# Fitting a minibinder to a Persicobacter IPExxxVDY family protein

The site on this IPExxxVDY family protein from Persicobacter mixes aromatic rings with lysines. A binder has to cover the rings, which are largely nonpolar, while leaving the nearby charges with water or a polar partner. All complexes here are predicted structures, and every effect on binding is assessed by computation rather than measured.

The target, possibly one domain of the full protein: MKKRRLLVENNYDFQLMGIVAPMRAYKMVWYINQAMRIAFAKQKECTVHPFGREPIDISFYTYEAPYGNYRFIENRAVKSPKGEIHYLIPELKEFDFLLYVQGEMHKDYFERLKNGLEQLSIVHYFKIFEVDRIKAKENLIF

The starting 63-residue minibinder: SNNMTDDEIVEYFKENYPSADKVLDYFLEQGVFIEEEVIEYKAKVKSGEIDYEKLLELLFGPR

Computed backbone of the complex, before any changes:
């Protein structure tokens, strides 16, 4: 009986890291790539449709590893033509960047990521969240 | 640790990528910039709005 496949929602079986850093995303990503020998690559902006809110454009980077997929996301949306500031995860608006790993070995990859960030002097503060406790967690799936 | 300071990074780029085009092409190849960003920066360099030293300051300088 394949009980675990039937009982577990894989979309949210990962942890989320919020990062506070006074630097631009490309600089943070470049440092992470060099120090941890991974290859985050910037993607075209994605339009996200948060429930009950206007559509927002999100800037982000991805890295596909064996058995795991990394995402590094700017929490502040691309500025709208009206100049309004919107966040992918509004309850985490104090965090500049959001970072997580999905996939079969996501726990191992996430632990390596956590340890690598602890070694980076440019990372002044980060906090780990359980995705299930995030109200706007559906916005992380795009 | 394995982290380079901003000054060490600037010297690395001056030594290994001694022009604005080379620095920008490097970041494009690393995936850190997309093509649209590289085009914008190259235009600023060509127009004289920024030079090589200013580009390195914008990328790696204190903020």
């Amino acid at each position: 009986m394949k009980k675990r496949r039937l009982l577990v929602e894989n979309n949210y079986d990962f942890q989320l890291m919020g990062i506070v850093a006074p630097m631009r995303a490309y600089k943070m990503v470049w440092y992470i790539n060099q120090a941890m020998r991974i290859a985050f690559a910037k993607q075209k902006e994605c339009t996200v449709h948060p429930f009950g809110r206007e559509p927002i454009d999100i800037s982000f980077y991805t890295y596909e590893a064996p058995y795991g997929n990394y995402r590094f996301i700017e929490n502040r949306a691309v500025k709208s033509p009206k100049g309004e500031i919107h966040y992918l995860i509004p309850e985490l608006k104090e965090f500049d960047f959001l970072l997580y790993v999905q996939g079969e070995m996501h726990k191992d990859y996430f632990e390596r990521l956590k340890n690598g960030l602890e070694q980076l002097s440019i990372v002044h503060y980060f906090k780990i969240f359980e995705v299930d406790r995030i109200k706007a967690k559906e916005n992380l799936i795009f | 640790s394995n982290n380079m300071t901003d000054d060490e990074i600037v010297e690395y780029f001056k030594e290994n990528y001694p022009s604005a085009d080379k620095v920008l092409d490097y970041f494009l190849e690393q995936g850190v910039f997309i093509e649209e960003e590289v085009i914008e920066y190259k235009a600023k360099v060509k127009s004289g709005e920024i030079d090589y030293e200013k580009l390195l300051e914008l990328l790696f300088g204190p903020r």

Each round mutates the incumbent, the best binder so far, and is compared with it.

## Round 1: Y26L, F27T

Binder Tyr26 and Phe27, in helix 2, both lie against target Trp30, and the tyrosine also hydrogen-bonds to it. Replacing them is computed to be unfavorable, so the starting design stays. The variant has no reliable pose. Losing both rings may leave the indole poorly covered, though their effects cannot be separated.

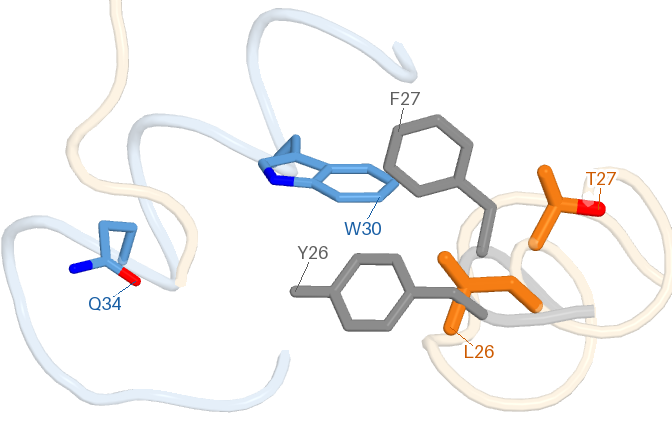
Y26L and F27T beside target Trp30 and Gln34, with old side chains gray, new ones orange and target residues blue. Here and below, any dashes link polar atoms that lie close in one sampled model; the text goes by what most predictions agree on, which may be fewer bonds.

## Round 2: V32I, R63Q

Binder loop residue Val32 contacts target Tyr26 and Trp30, while the binder's terminal Arg63 grazes target Pro22. Predicted binding is improved, and both mutations are kept. Ile32 additionally reaches target Val29, whereas Gln63 only brushes target Pro22 and Arg24. The extra carbon of isoleucine plausibly fills nonpolar space.

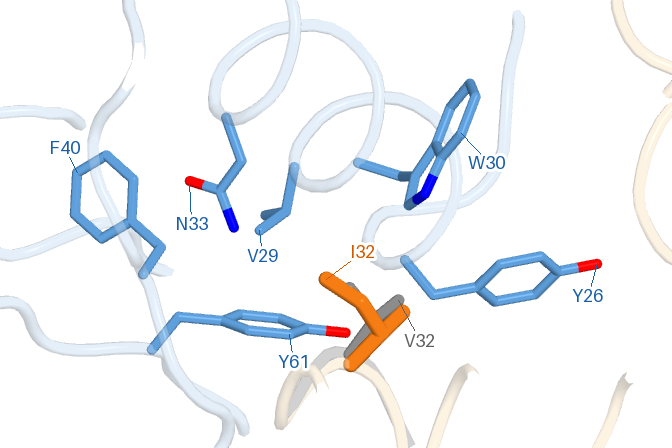
V32I among target Tyr26, Val29 and Trp30.

## Round 3: I9Y, I34V, L59G

In the binder, Ile9 of helix 1 meets target Trp30 and Tyr31, loop residue Ile34 meets target Lys42, and Leu59 of helix 4 meets target Tyr26. The set is expected to hurt greatly and is dropped. No dependable pose emerges. Tyrosine may crowd the rings, while glycine removes a packing side chain and could loosen its helix.

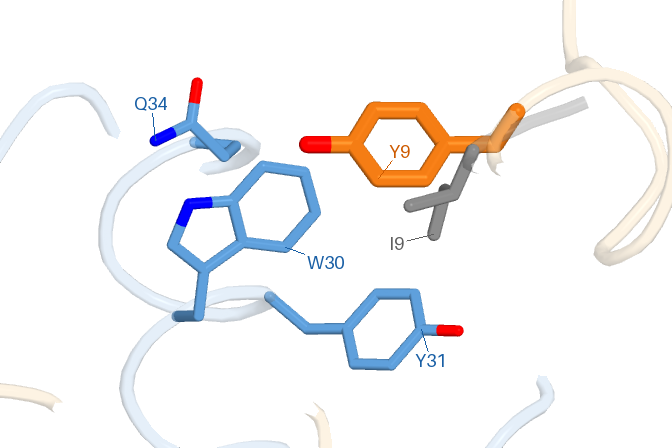
I9Y laid onto the earlier design's pose, near target Trp30, Tyr31 and Gln34.

## Round 4: Y26W, Y41D

Binder Tyr26 hydrogen-bonds to target Trp30, while binder Tyr41, in helix 3, has no lasting target contact. Predicted binding is sharply reduced, and the incumbent stands. The variant cannot be placed with confidence. Tryptophan may be too bulky, or aspartate may destabilize helix 3.

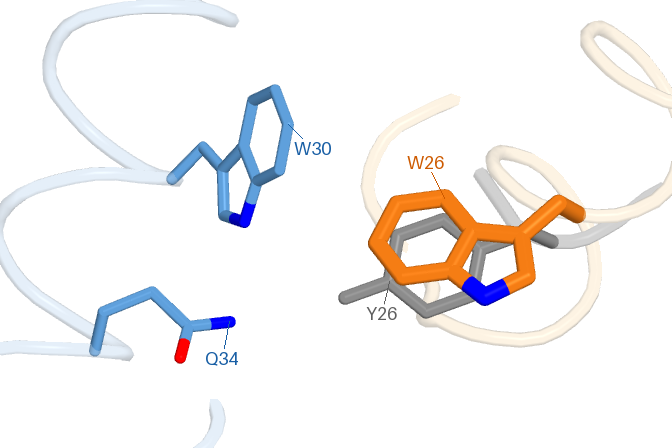
Y26W near target Trp30 and Gln34.

## Round 5: F33Y, E37D

Binder loop residue Phe33 rests on target Tyr26, and Glu37 in binder helix 3 both lies along target Lys42 and forms a salt bridge with it. The pair is computed to be unfavorable and is discarded. Tyr33 retains the ring contact. Asp37 keeps the salt bridge but loses the packing, suggesting that length matters as well as charge.

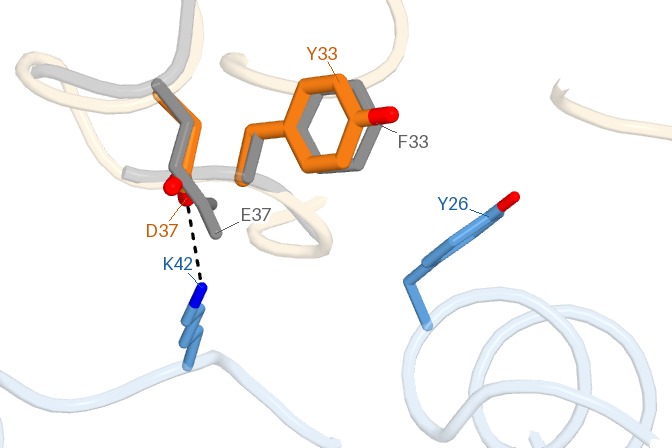
E37D and F33Y with target Tyr26 and Lys42.

## Round 6: N2I, Y52F, L58E

Binder Asn2, in the N-terminal loop, and Tyr52, in helix 4, make no steady target contact. Binder Leu58 has a backbone hydrogen bond to target Tyr26. These mutations are expected to help, and all are carried forward.

Ile2 now touches target Ala35, Phe52 stays out of contact, and Glu58 preserves the backbone bond. Target Tyr31 trades a hydrogen bond with binder Asp6 for one with the backbone of binder Met4. A better seated N-terminus may account for the gain.

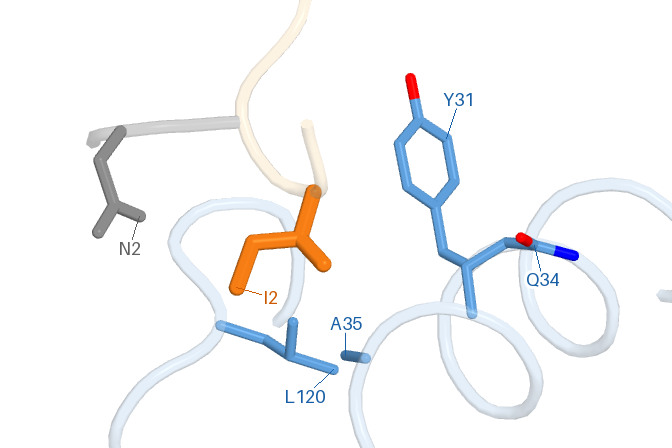
N2I near target Tyr31, Gln34, Ala35 and Leu120, with the earlier binder laid onto the variant's pose.

## Round 7: I9L, I34D

Binder Ile9 sits against target Trp30 and Tyr31, and binder Ile34 against target Lys42. The pair is computed to be favorable and joins the incumbent. Leu9 holds both rings, while Asp34 only skims the lysine. Binder Ile2 now reaches the same rings, and binder Asn3 meets target Ser121. Leucine's different branching may let the N-terminus settle closer, and aspartate may complement the lysine's charge.

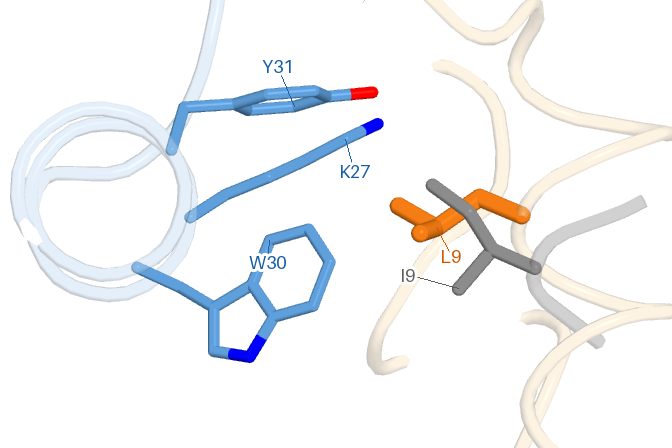
I9L beside target Lys27, Trp30 and Tyr31.

## Round 8: I32V, L59I

Binder Ile32 contacts target Tyr26 and Val29. Binder Leu59 engages that tyrosine through packing and a backbone hydrogen bond. Predicted binding is greatly reduced, so neither mutation is kept.

Val32 exchanges target Val29 for Trp30, and Ile59 only grazes target Tyr26 and Lys27. Binder Phe27 and Phe60 gain contact with target Trp30, but binder Asn3 loses its bonds to the backbone of target Gln119 and Ser121. A shorter side chain at 32 and branching near the helix backbone at 59 may shift the whole binder.

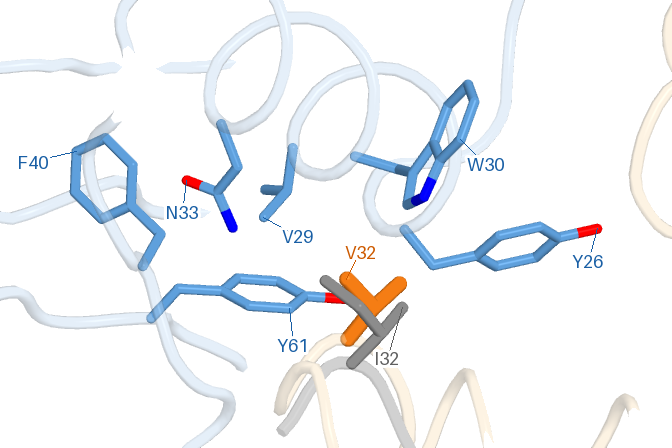
I32V among target Tyr26, Val29 and Trp30.

## Round 9: I2V, F33L

Binder Ile2 spans target Trp30, Tyr31, Gln34 and Ala35, and binder Phe33 lies on target Tyr26. The change is computed to be strongly unfavorable and is set aside. Val2 reaches only the alanine. Leu33 still meets the tyrosine, and binder Ile32 gains a backbone bond to target Tyr61. Lost coverage at position 2 is a likely cause, though the missing ring at 33 may contribute.

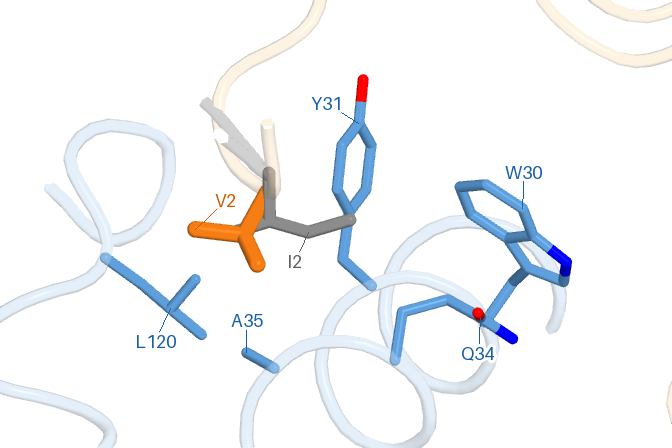
I2V near target Trp30, Tyr31, Gln34 and Ala35.

## Round 10: K14L, Q30H, G61L

On the binder, Lys14 in helix 1 has no steady target partner, Gln30 in helix 2 brushes target Phe40, and Gly61 in the tail brushes target Lys27. The trio is expected to hurt substantially, and the incumbent remains.

Leu14 makes no lasting contact, His30 skims target Phe40 and Ala41, and Leu61 adds a backbone bond to target Lys27. However, binder Ile2 leaves target Trp30 and Tyr31, and binder Asn3 loses its bond to the backbone of target Ser121. These distant losses may outweigh the local gain.

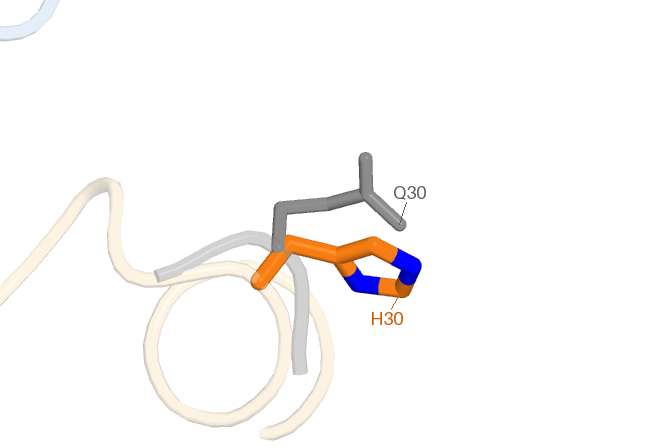
Q30H, with no target residue close enough to be drawn.

## Round 11: I32Q, F60Q

Binder Ile32 nestles against target Tyr26 and Val29, and Phe60 in binder helix 4 bonds through its backbone to target Lys27. Predicted binding is steeply reduced, and both mutations are rejected. No trustworthy pose results. Polar amides are probably poor substitutes for these hydrophobic groups, whether at the interface or within the binder's fold.

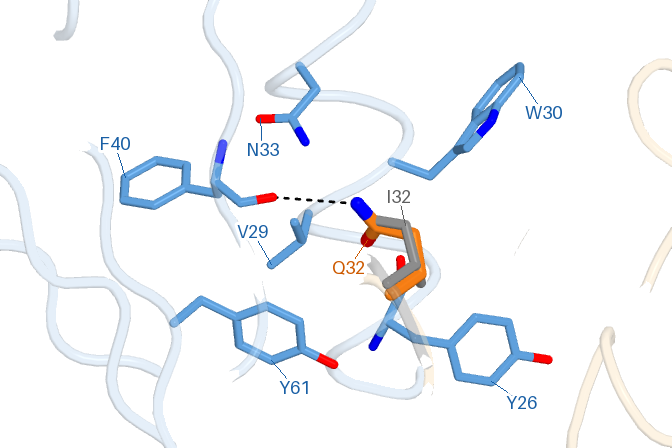
I32Q among target Tyr26, Val29 and Trp30.

## Round 12: I32V, Q63R

Binder Ile32 touches target Tyr26 and Val29, and binder Gln63 now rests on target Met23 and Arg24. Restoring the starting residues is computed to be unfavorable, so the incumbent holds.

Val32 contacts target Val29 and Trp30 but misses Tyr26. Arg63 gains a salt bridge to target Asp96 and a bond to the backbone of target Ala21, yet binder Asn3 again loses its bonds to the target backbone. Every comparison of valine with isoleucine at 32 points toward isoleucine, although none isolates it.

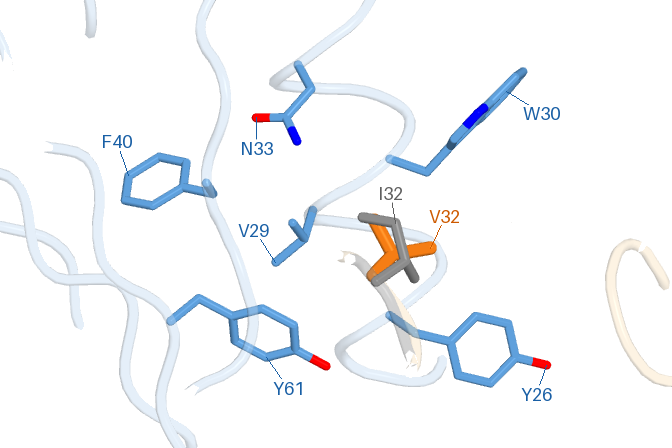
I32V with target Tyr26, Val29, Trp30 and Phe40.

## Round 13: Y26S, L55F

Binder Tyr26 leans on target Trp30 and hydrogen-bonds to it, while Leu55 in binder helix 4 has no steady target contact. Predicted binding is improved, and both mutations are adopted. Neither new residue steadily touches the target, but binder Phe27 regains target Trp30. Serine may make room for that ring, or Phe55 may support the fold. Binder Tyr26 thus appears dispensable here, which casts suspicion on F27T in round 1.

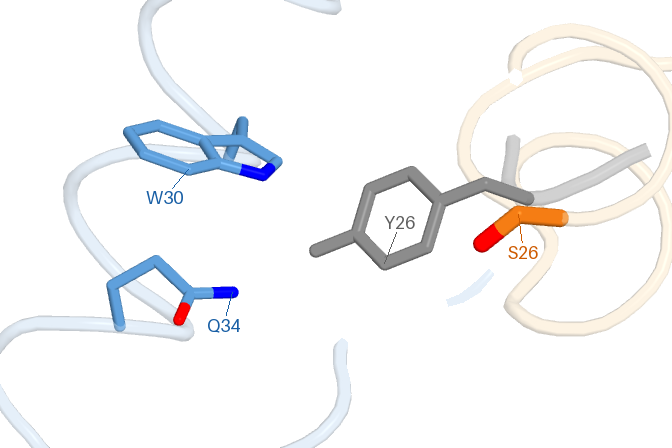
Y26S near target Trp30 and Gln34.

## Round 14: I2L, D6N

Binder Ile2 covers target Trp30, Tyr31, Gln34 and Ala35, and Asp6 in binder helix 1 forms a salt bridge with target Lys27. The pair is expected to hurt and is not retained. Leu2 keeps only the alanine, Asn6 offers the lysine just a hydrogen bond, and binder Asn3 slips off target Leu120. Both altered shape and lost charge could be responsible.

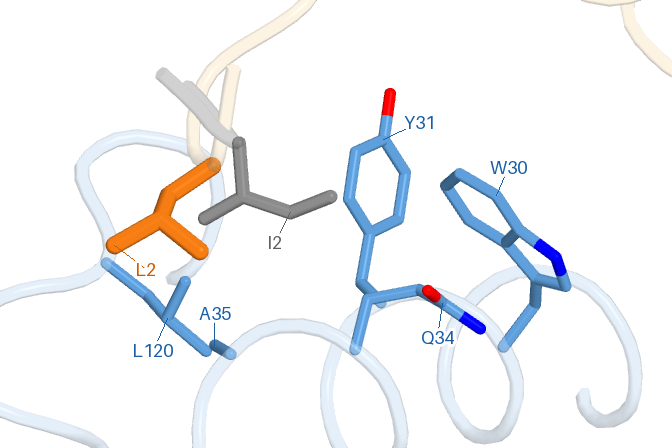
I2L near target Trp30, Tyr31, Ala35 and Leu120.

## Round 15: G31M, D34E, L59M

In the binder's central loop, Gly31 bonds backbone to backbone with target Lys42, and Asp34 now has both packing and a salt bridge with that lysine. Binder Leu59 holds target Tyr26. Predicted binding is reduced, and the incumbent stays.

Both methionines preserve the earlier contacts, and Met31 adds target Ala41. Glu34 loses the salt bridge, perhaps because its longer chain misplaces the charge. Some contacts at the binder's N-terminus also disappear.

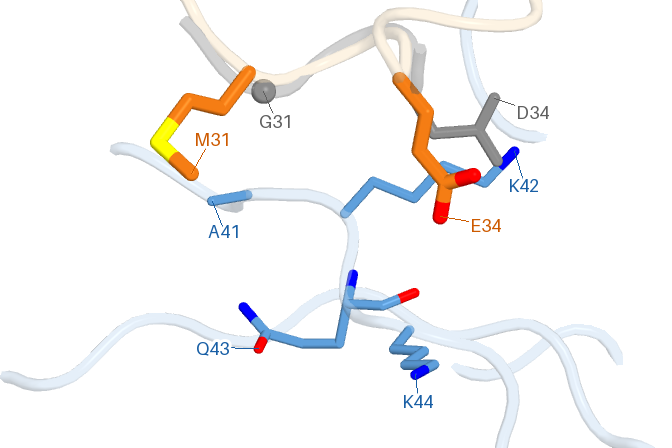
G31M and D34E beside target Ala41, Lys42, Gln43 and Lys44.

## Round 16: G31N, F33Y, D34G, F60Y

Binder Gly31 and Asp34 engage target Lys42, binder Phe33 meets target Tyr26, and binder Phe60 meets target Lys27. The combination is computed to be highly unfavorable and is dropped. Its pose is too uncertain to read contacts from. Removing the acid and relocating a glycine may disrupt the loop, and the added hydroxyls could be costly to bury.

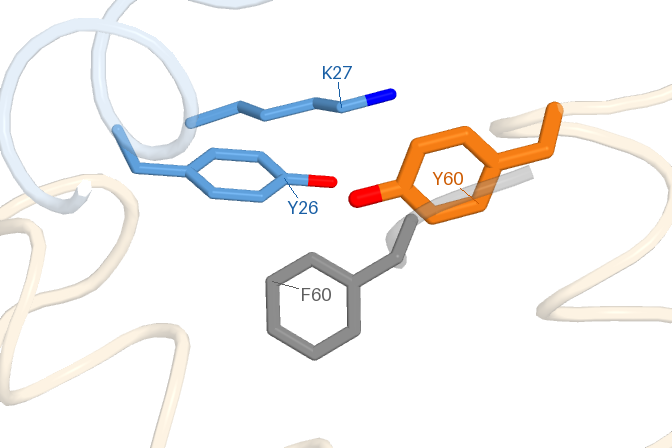
F60Y laid onto the earlier design's pose, near target Tyr26 and Lys27.

## Round 17: K22D, I39S, K54Q, G61L

Binder Lys22, Ile39 and Lys54, in helices 2, 3 and 4, lack steady target contacts, and binder Gly61 grazes target Lys27. The set is expected to help and becomes the incumbent. None of the new residues steadily touches the target, so contacts do not explain the gain. A more negative binder may suit the site's lysines.

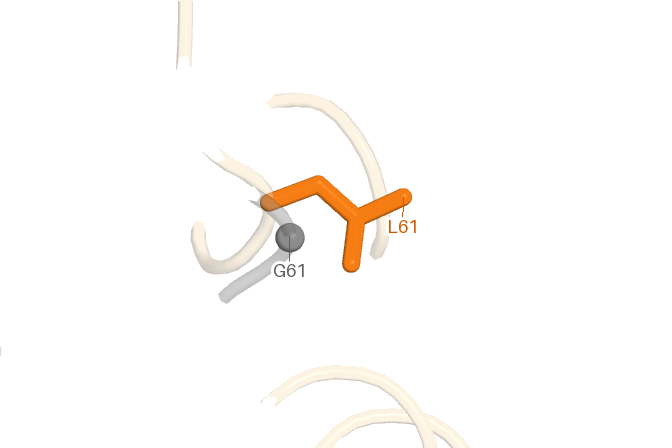
G61L, with no target residue close enough to be drawn.

## The resulting design and what the target wants

The best design comes from round 17, and its predicted binding is greatly improved over the start, with a confidently modelled interface. It carries N2I, I9L, K22D, Y26S, V32I, I34D, I39S, Y52F, K54Q, L55F, L58E, G61L and R63Q.

Final sequence: SINMTDDELVEYFKENYPSADDVLDSFLEQGIFDEEEVSEYKAKVKSGEIDFEQFLEELFLPQ

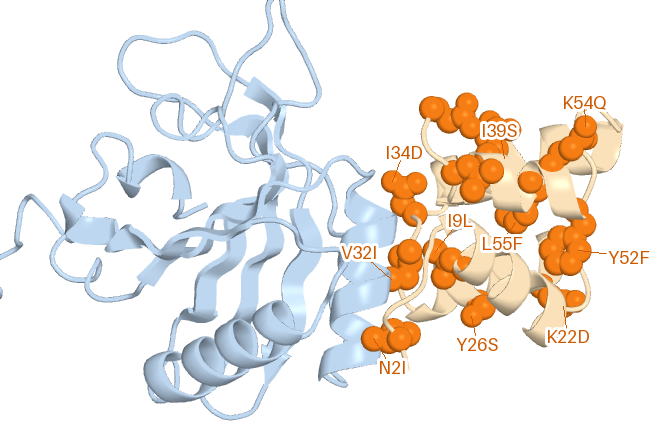
The whole final complex, with the target pale blue, the binder pale orange and side chains that differ from the start as orange spheres.

The predictions favor a closely fitted nonpolar cover over the target's rings. Binder Ile2, Met4, Leu9, Tyr12, Phe13, Phe27 and Ile32 surround target Trp30, while binder Ile32, Phe33 and Leu59 cover target Tyr26.

Around this core they favor acids of suitable reach: binder Asp6 for target Lys27, and binder Asp34 and Glu37 for target Lys42. The amide of binder Asn3 ties down target Gln119 and Ser121, and binder Met4, Gly31, Leu59 and Phe60 supply backbone hydrogen bonds.

Because mutations come in groups, preferences at single positions remain inferences. The predictions disfavor designs that replace isoleucine at binder position 2 or 32, even with a close relative, that put bulkier rings at 9 or 26, or that give up binder Phe27, Phe33, Leu59 or Phe60. They likewise disfavor neutralizing or resizing the acids that face the target's lysines.